# Designing a nanobody against a bacterial CHAD domain-containing protein

A tryptophan sits among the helices of the target, a bacterial CHAD domain-containing protein, with aliphatic side chains to one side and a run of charged residues to the other. The binder facing it is a 124-residue nanobody. A structure prediction model produced every structure and binding outcome below, and nothing has been measured.

Target sequence: MSIKIQISPGELIDKFTILDIKLNRIKEKGKNQNIRKEHKILKRQIEKNLPKSKRLSALISKLKIINKALWDIEDQIRVCERKQDFEKKFIKLARSVYQKNDLRSSYKREINKLLGSEIIEEKSYESYS

Starting nanobody sequence: QVQLQESGGGLVQPGGSLRLSCAASGRTEGLYAMGWFRQAPGKGREFVASIRNLFGITDYTDSVKGRFTISRDNAKNTMYLQMNNLKPEDTATYYCARGDFLTGLRRPEDYDHWGQGTQVTVSS

Computed backbone of the complex, before any changes:
């Protein structure tokens, strides 16, 4: 049984880039298999529903790059936490994670604007009501 | 402002399973962490599990590893705790909590928002 969920193209692509990163980084068998299943589903949805353009490909690449950086930052934050080391390195990581997450949100918004999604419009009504 | 509501508690036999839910409402954007704590009578709130919302990275106290699974459904803005192979020592009031993404995540003081709690009783 298929379930259809309304999401913005920016959110869809963000989820896909994150799953792509997880697939390469998380090796535990059970988790990896679940990641692979979801990744395949989202890949098909992207191929089926989104147009191809150079501008979109560039934004997807930027979003993937920023999500990779965020993953590495979160790993390093966890190292600092284990060592109870909250000095200069931790402060730089803390500032960077928020700055980069803002950039991630900006790329998602650019994807939504590029594609003129009805999904964004429906989400806006819920946010305002 | 964030409001949290737990559900799914109850009475269960040893070896049984329960799934707790924590529905969040209000401002749910940004980077944050969510956690489950439990409190038995006469004791403080004990860390059970946490999840950061950036990539879903989880942490568990040793006594629940392999038995409990924390997860999040972003579409429903709901966090879950799947509790399998329950033992009498798991009996407690379970609380969901939300805090800053950068907290240590294991102490109650790391969390700013708390639910009202749901009772889990494991008894033969």
């Amino acid at each position: 049984m298929s379930i259809k969920i309304q999401i913005s193209p920016g959110e869809l692509i963000d989820k896909f880039t994150i799953l792509d990163i997880k697939l390469n980084r998380i090796k535990e068998k059970g988790k990896n298999q679940n990641i692979r299943k979801e990744h395949k589903i989202l890949k098909r949805q992207i191929e089926k529903n989104l147009p191809k353009s150079k501008r979109l490909s560039a934004l997807i690449s930027k979003l993937k790059i920023i999500n990779k950086a965020l993953w590495d930052i979160e790993d390093q934050i966890r190292v600092c936490e284990r060592k109870q080391d909250f000095e200069k390195k931790f402060i730089k990581l803390a500032r960077s994670v928020y700055q980069k997450n803002d950039l991630r949100s900006s790329y998602k918004r650019e994807i939504n604007k590029l594609l003129g999604s009805e999904i964004i419009e429906e989400k806006s009504y819920e946010s305002y009501s | 402002q964030v409001q949290l509501q737990e559900s799914g508690g109850g009475l269960v036999q040893p070896g049984g399973s329960l799934r707790l839910s924590c529905a969040a409402s209000g401002r749910t954007e940004g980077l944050y962490a969510m956690g489950w704590f439990r409190q038995a009578p006469g004791k403080g709130r004990e860390f059970v599990a946490s999840i950061r919302n950036l990539f879903g990275i989880t942490d568990y106290t040793d006594s629940v590893k392999g038995r409990f699974t924390i997860s999040r459904d972003n579409a429903k803005n709901t966090m879950y705790l799947q509790m399998n192979n329950l033992k009498p020592e798991d009996t407690a009031t379970y609380y969901c909590a939300r805090g800053d993404f950068l907290t240590g995540l294991r102490r109650p003081e790391d969390y700013d928002h708390w639910g009202q709690g749901t009772q889990v009783t494991v008894s033969s």

Numbering runs sequentially along each chain and follows no antibody scheme. At the start, the binder's CDR2 loop covers that tryptophan, W71, and its neighbours, while binder R52 forms a salt bridge with target E81. CDR1 and CDR3 lie around target V97 and Y98. Each mutant is made from, and compared with, the best design so far, called the baseline.

## L54I

What happens when the binder's L54, in CDR2, becomes isoleucine? The mutant ranks far worse. The leucine rests against target L70, whereas with isoleucine the binder cannot be placed reliably. The two are isomers, so shape is the likely issue: isoleucine branches nearer the backbone and may disturb the loop.

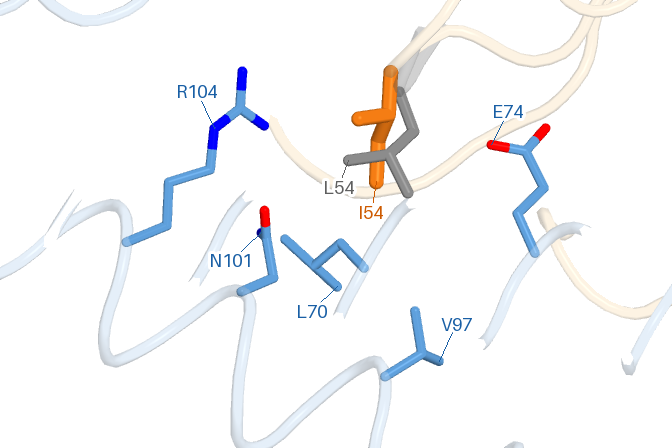
L54I near target L70, E74 and V97, with the old side chain in gray, the new one in orange and target residues in blue. Dashes in these pictures mark polar contacts in a single prediction; the text follows the consensus of the predictions, so the two can differ.

## I57H

How does histidine fare in place of I57, also in CDR2? It scores above the baseline and is carried forward. Like the isoleucine, it lies against target W71, E74 and R78, but it adds a hydrogen bond to E74. A side chain offering both a flat face and a polar group plausibly suits this partly aromatic, partly charged surface.

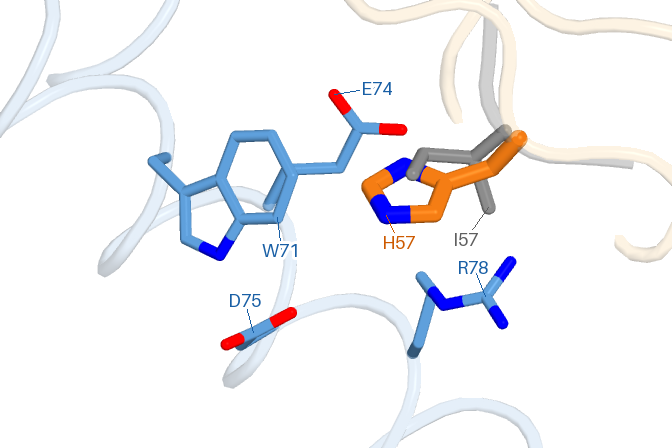
I57H with target W71, E74, D75 and R78.

## L102S

What if L102, in CDR3, shrinks to serine? The modelled interaction gets stronger, and L102S joins I57H in the baseline. The leucine touches target I77, A94 and Y98, and serine keeps only A94 and Y98. Binder F101 gains contact with V97, while binder L31 loses V97 and Y98. A smaller residue may let the loop sit more comfortably against the helices.

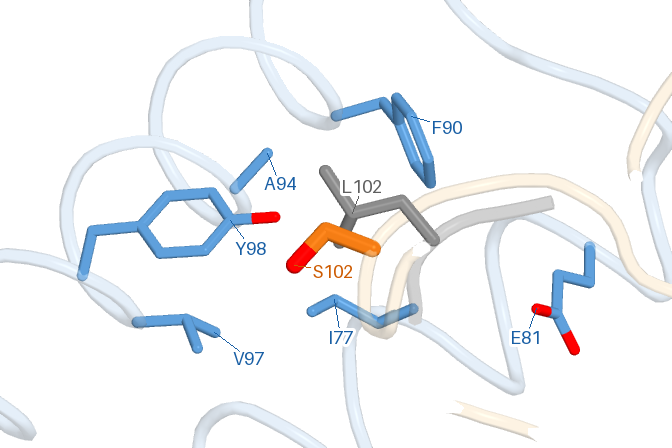
L102S with target I77, A94, V97 and Y98.

## S102I

And if that serine becomes isoleucine? The mutant scores far below the baseline. Isoleucine adds target I77, F90 and V97 to the serine's contacts, and binder L105 comes against E81. The extra contact brings no benefit, perhaps because the bulk crowds the loop.

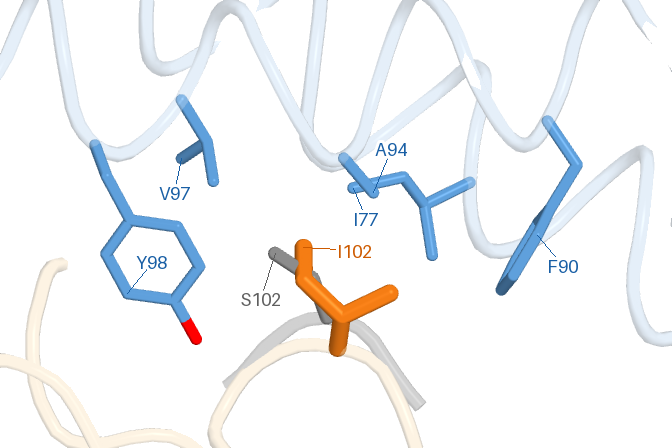
S102I with target I77, F90, A94, V97 and Y98.

## H57V

What does valine do in place of H57? It ranks far worse. Valine still touches target E74 and R78, but gives up W71 and the hydrogen bond to E74. Although binder L31 recovers V97 and Y98, a short nonpolar side chain seems to lack the reach and chemistry that position 57 needs.

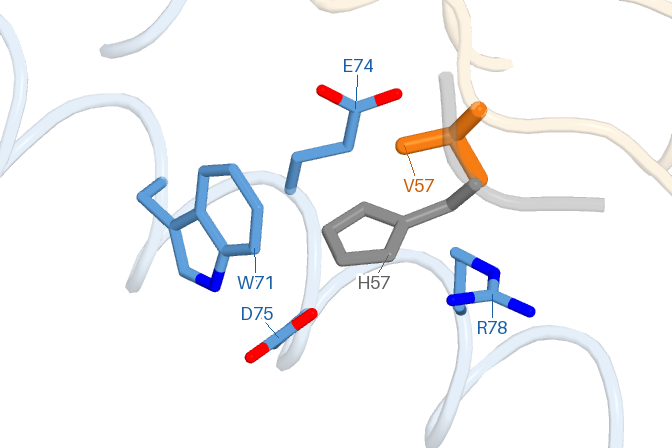
H57V with target W71, E74, D75 and R78.

## F101D

How does the design respond when F101, in CDR3, becomes aspartate? The modelled interaction gets much weaker. The phenylalanine lies against target E74 and V97. With aspartate, the binder docks differently and the residue makes a backbone hydrogen bond to target S61. Losing the ring and bringing a negative charge toward E74 could both disfavor the original arrangement.

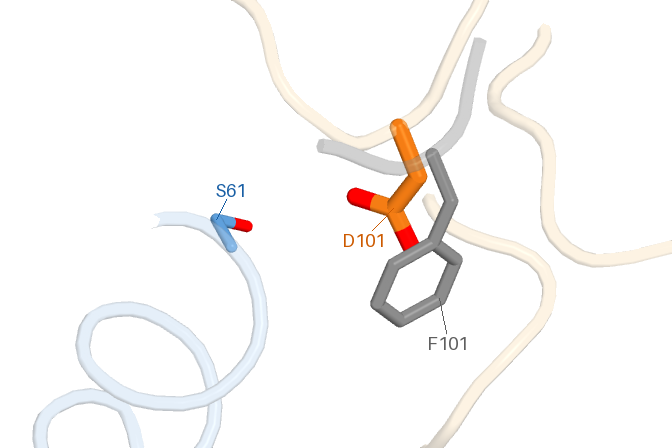
F101D with target S61, the old binder superimposed on the mutant's pose.

## F55Y

What comes of adding a hydroxyl to F55, in CDR2? The tyrosine mutant scores far below the baseline. Both rings nestle against target I18, L70 and W71. Tyrosine gains hydrogen bonds to target N67, including its backbone, but loses the phenylalanine's backbone hydrogen bond to K22; binder L31 also picks up Y98. The new bonds may come at the price of shifting a closely fitted residue.

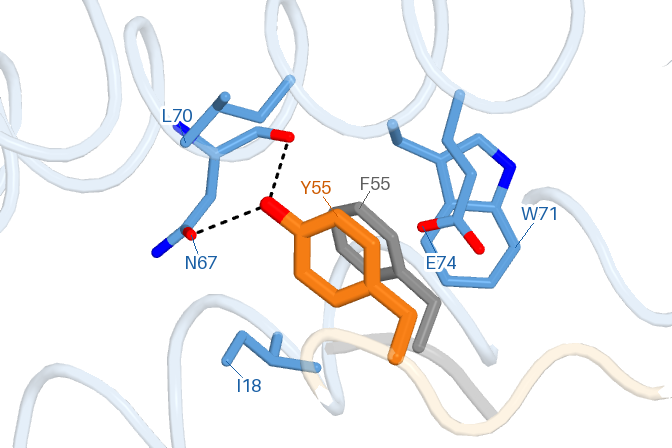
F55Y with target I18, N67, L70 and W71.

## F55W

How about tryptophan at the same position? It ranks far worse. The phenylalanine's fit against target I18, L70 and W71 gives way to a complex with no dependable placement. The double ring may be too large for the space.

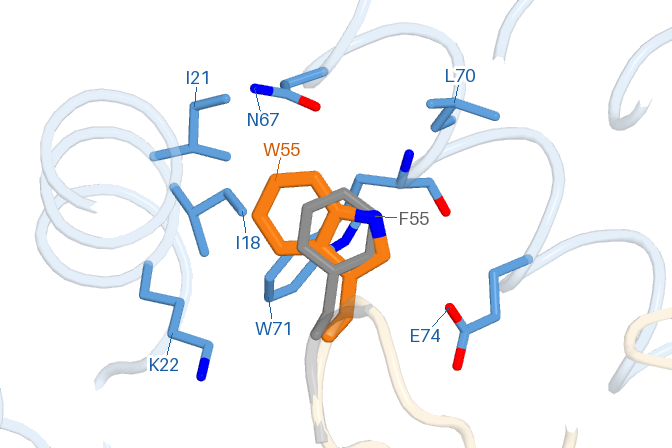
F55W with target I18, K22, L70 and W71.

## G104R

What happens when G104, in CDR3, becomes arginine? The mutant scores below the baseline. The glycine only grazes target E81, F86 and F90. Arginine might be expected to pair with E81, but the binder changes pose and the new side chain finds no lasting partner. The loop may need glycine's small size or flexibility.

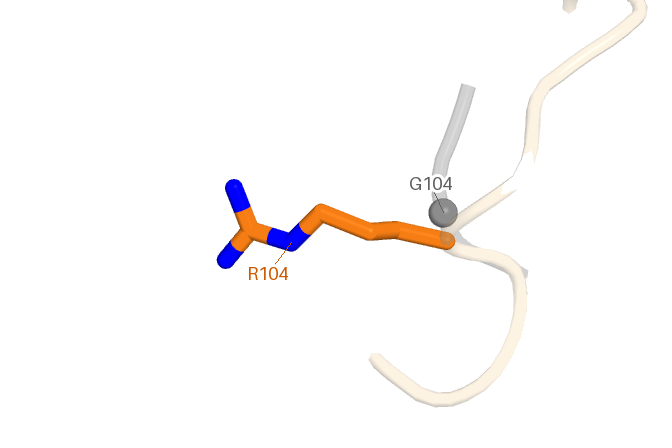
G104R, the old binder superimposed on the mutant's pose, with no target residue near enough to draw.

## F55I

What if F55 becomes isoleucine? The modelled interaction gets much weaker. No trustworthy pose emerges to replace the ring's contacts with target I18, L70 and W71. Being hydrophobic is apparently not enough here.

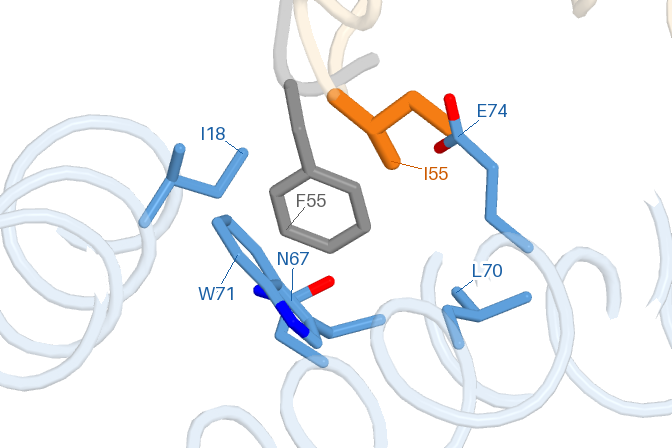
F55I laid onto the earlier design's pose, with target I18, L70 and W71.

## S102W

How does tryptophan fare in place of S102? It ranks far worse. Serine fits beside target A94 and Y98, but with tryptophan the binder's position becomes uncertain. Together with the leucine and isoleucine results, this suggests there is little useful room at 102.

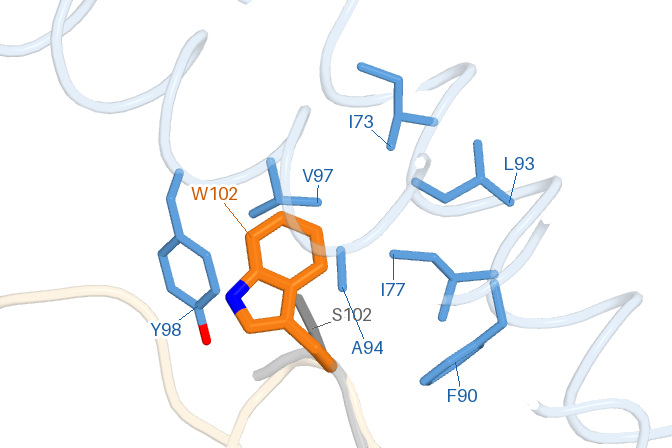
S102W laid onto the earlier design's pose, with target I77, F90, A94 and Y98.

## T103W

And tryptophan in place of T103, next along CDR3? The modelled interaction gets weaker. The threonine just brushes target E81 and F90. The tryptophan makes no consistent contact, and the binder sits differently, possibly because the original pose cannot accommodate the ring.

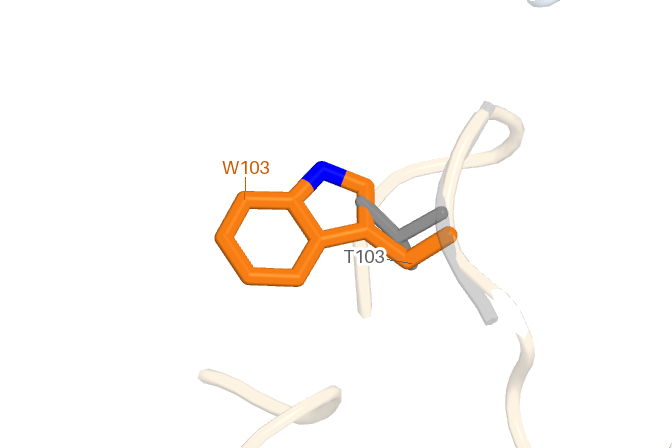
T103W, the old binder superimposed on the mutant's pose, with no target residue near enough to draw.

## H57R

What does arginine do in place of H57? It ranks better, so the baseline now carries R57 and S102. Arginine keeps the histidine's packing against target W71 and E74. The hydrogen bond to E74 goes, but it gains one to the W71 backbone and a salt bridge with D75.

Elsewhere, binder R52 pairs with E74, the backbone of binder T58 hydrogen-bonds to R78, and binder D100 settles against Y98. The long, positive side chain seems to suit this acidic stretch well enough to offset the like charge of target R78 nearby.

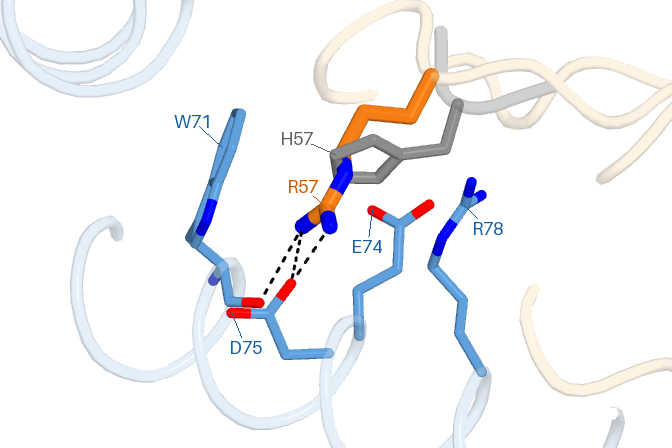
H57R with target W71, E74, D75 and R78.

## F55W alongside R57

How does F55W fare with arginine at 57? It scores far below the baseline. This time the tryptophan has a defined position: it keeps target I18 and W71 and touches I21, K22 and N67, but loses L70 and the backbone hydrogen bond to K22. Binder R57 also comes against R78, and binder D100 stops packing against Y98. The larger ring appears to displace the phenylalanine's snug arrangement.

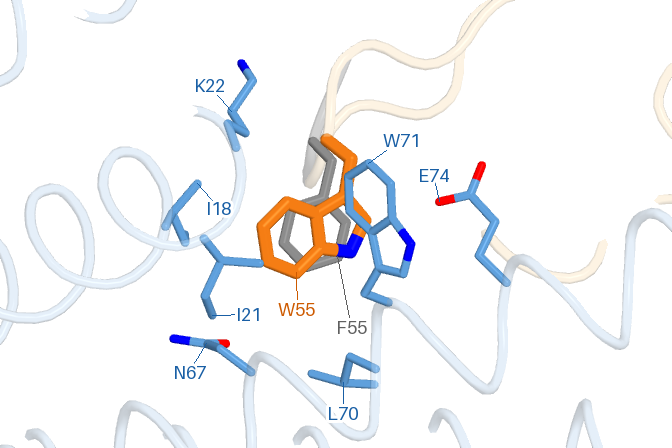
F55W with target I18, I21, K22, N67, L70 and W71.

## D100E

What follows from lengthening D100, in CDR3, to glutamate? The mutant ranks worse. Aspartate leans on target Y98 and hydrogen-bonds to it, whereas glutamate holds no stable contact. Target E74 trades its salt bridge with binder R52 for one with R57, which stops packing against it. Binder F55 gains N67 and E74, and binder S102 loses A94. With the charge unchanged, length is the likely problem.

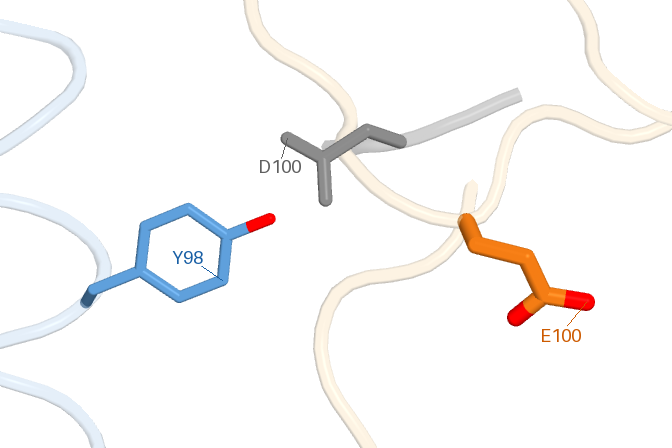
D100E with target Y98.

## L105I

What if L105, in CDR3, becomes isoleucine? The mutant scores about level with the baseline, and leucine stays. Isoleucine loses the packing against target E81 but keeps the backbone hydrogen bond to it, suggesting that the main chain matters more here.

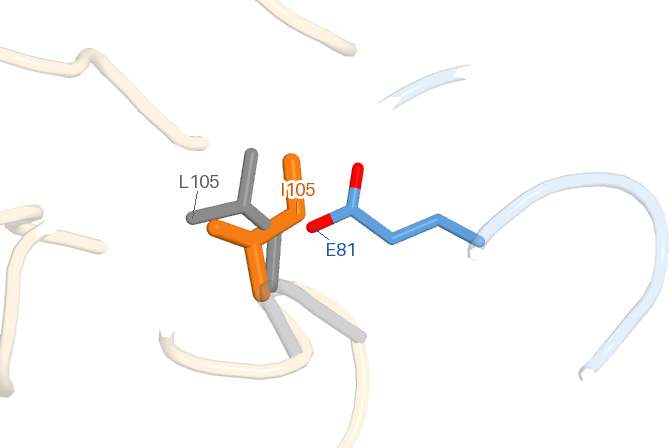
L105I with target E81.

## F55T

How does threonine do in place of F55? The modelled interaction gets much weaker, and the binder has no reliable placement. A small polar side chain presumably cannot fill the space the ring occupies among target I18, L70 and W71.

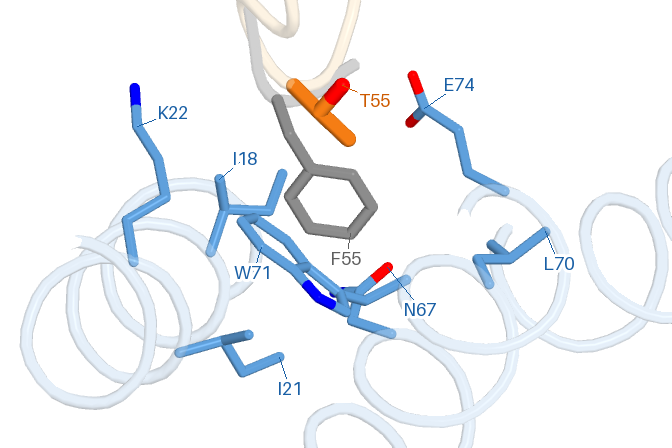
F55T laid onto the earlier design's pose, with target I18, L70 and W71.

## R57G

What happens when R57 becomes glycine? The mutant ranks far worse, with no convincing pose. Glycine has no side chain to lie against target W71 and E74 or to pair with D75, and it may also loosen CDR2.

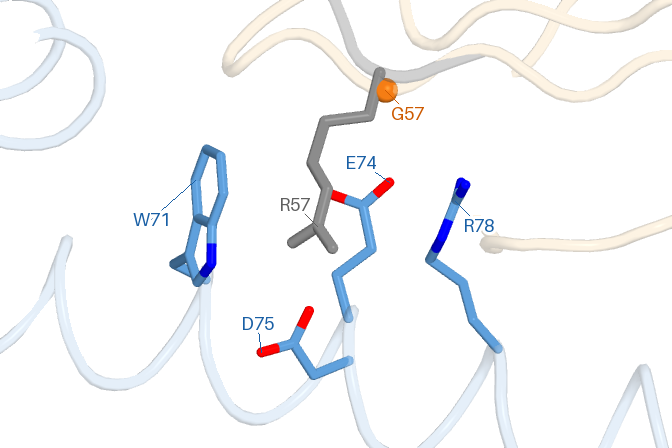
R57G laid onto the earlier design's pose, with target W71, E74, D75 and R78.

## What this target wants from a binder

The best design is I57R/L102S, with the arginine reached by way of histidine. It ranks far better than the starting nanobody, and its interface is predicted with confidence.

Final nanobody sequence: QVQLQESGGGLVQPGGSLRLSCAASGRTEGLYAMGWFRQAPGKGREFVASIRNLFGRTDYTDSVKGRFTISRDNAKNTMYLQMNNLKPEDTATYYCARGDFSTGLRRPEDYDHWGQGTQVTVSS

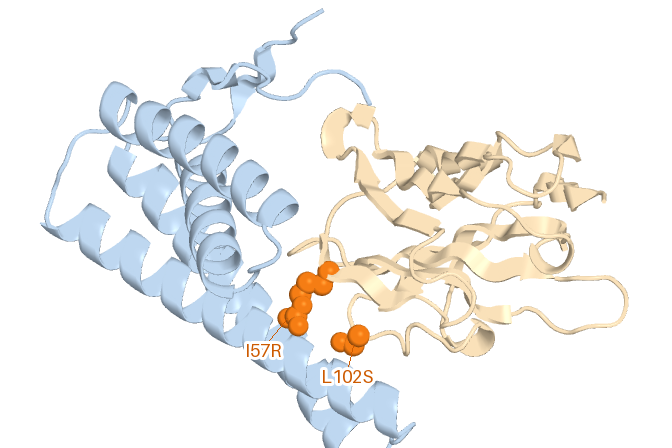
The whole final complex, with the target in pale blue, the binder in pale orange and the side chains that differ from the start as orange spheres.

In CDR2, the predictions favor a closely matched hydrophobic pair: leucine at 54 against target I18 and L70, and phenylalanine at 55 against I18, L70 and W71. Every replacement tried at either position ranks far worse. At 57, they favor a side chain that both reaches W71 and bonds to the acidic residues beside it, with arginine ahead of histidine and histidine ahead of isoleucine. Binder R52, never varied, adds salt bridges to E74 and E81.

In CDR3, they favor aspartate at 100 for target Y98, phenylalanine over aspartate at 101 for E74 and V97, and a small serine at 102 beside A94. Position 105 accepts leucine or isoleucine, both keeping the backbone hydrogen bond to E81.

The predictions disfavor bulky replacements at 102 to 104, a longer acid at 100, a negative charge at 101, and valine or glycine at 57. As S102I and F55Y show, added contacts can accompany a much weaker modelled interaction, so the shape of each side chain deserves as much attention as what it touches.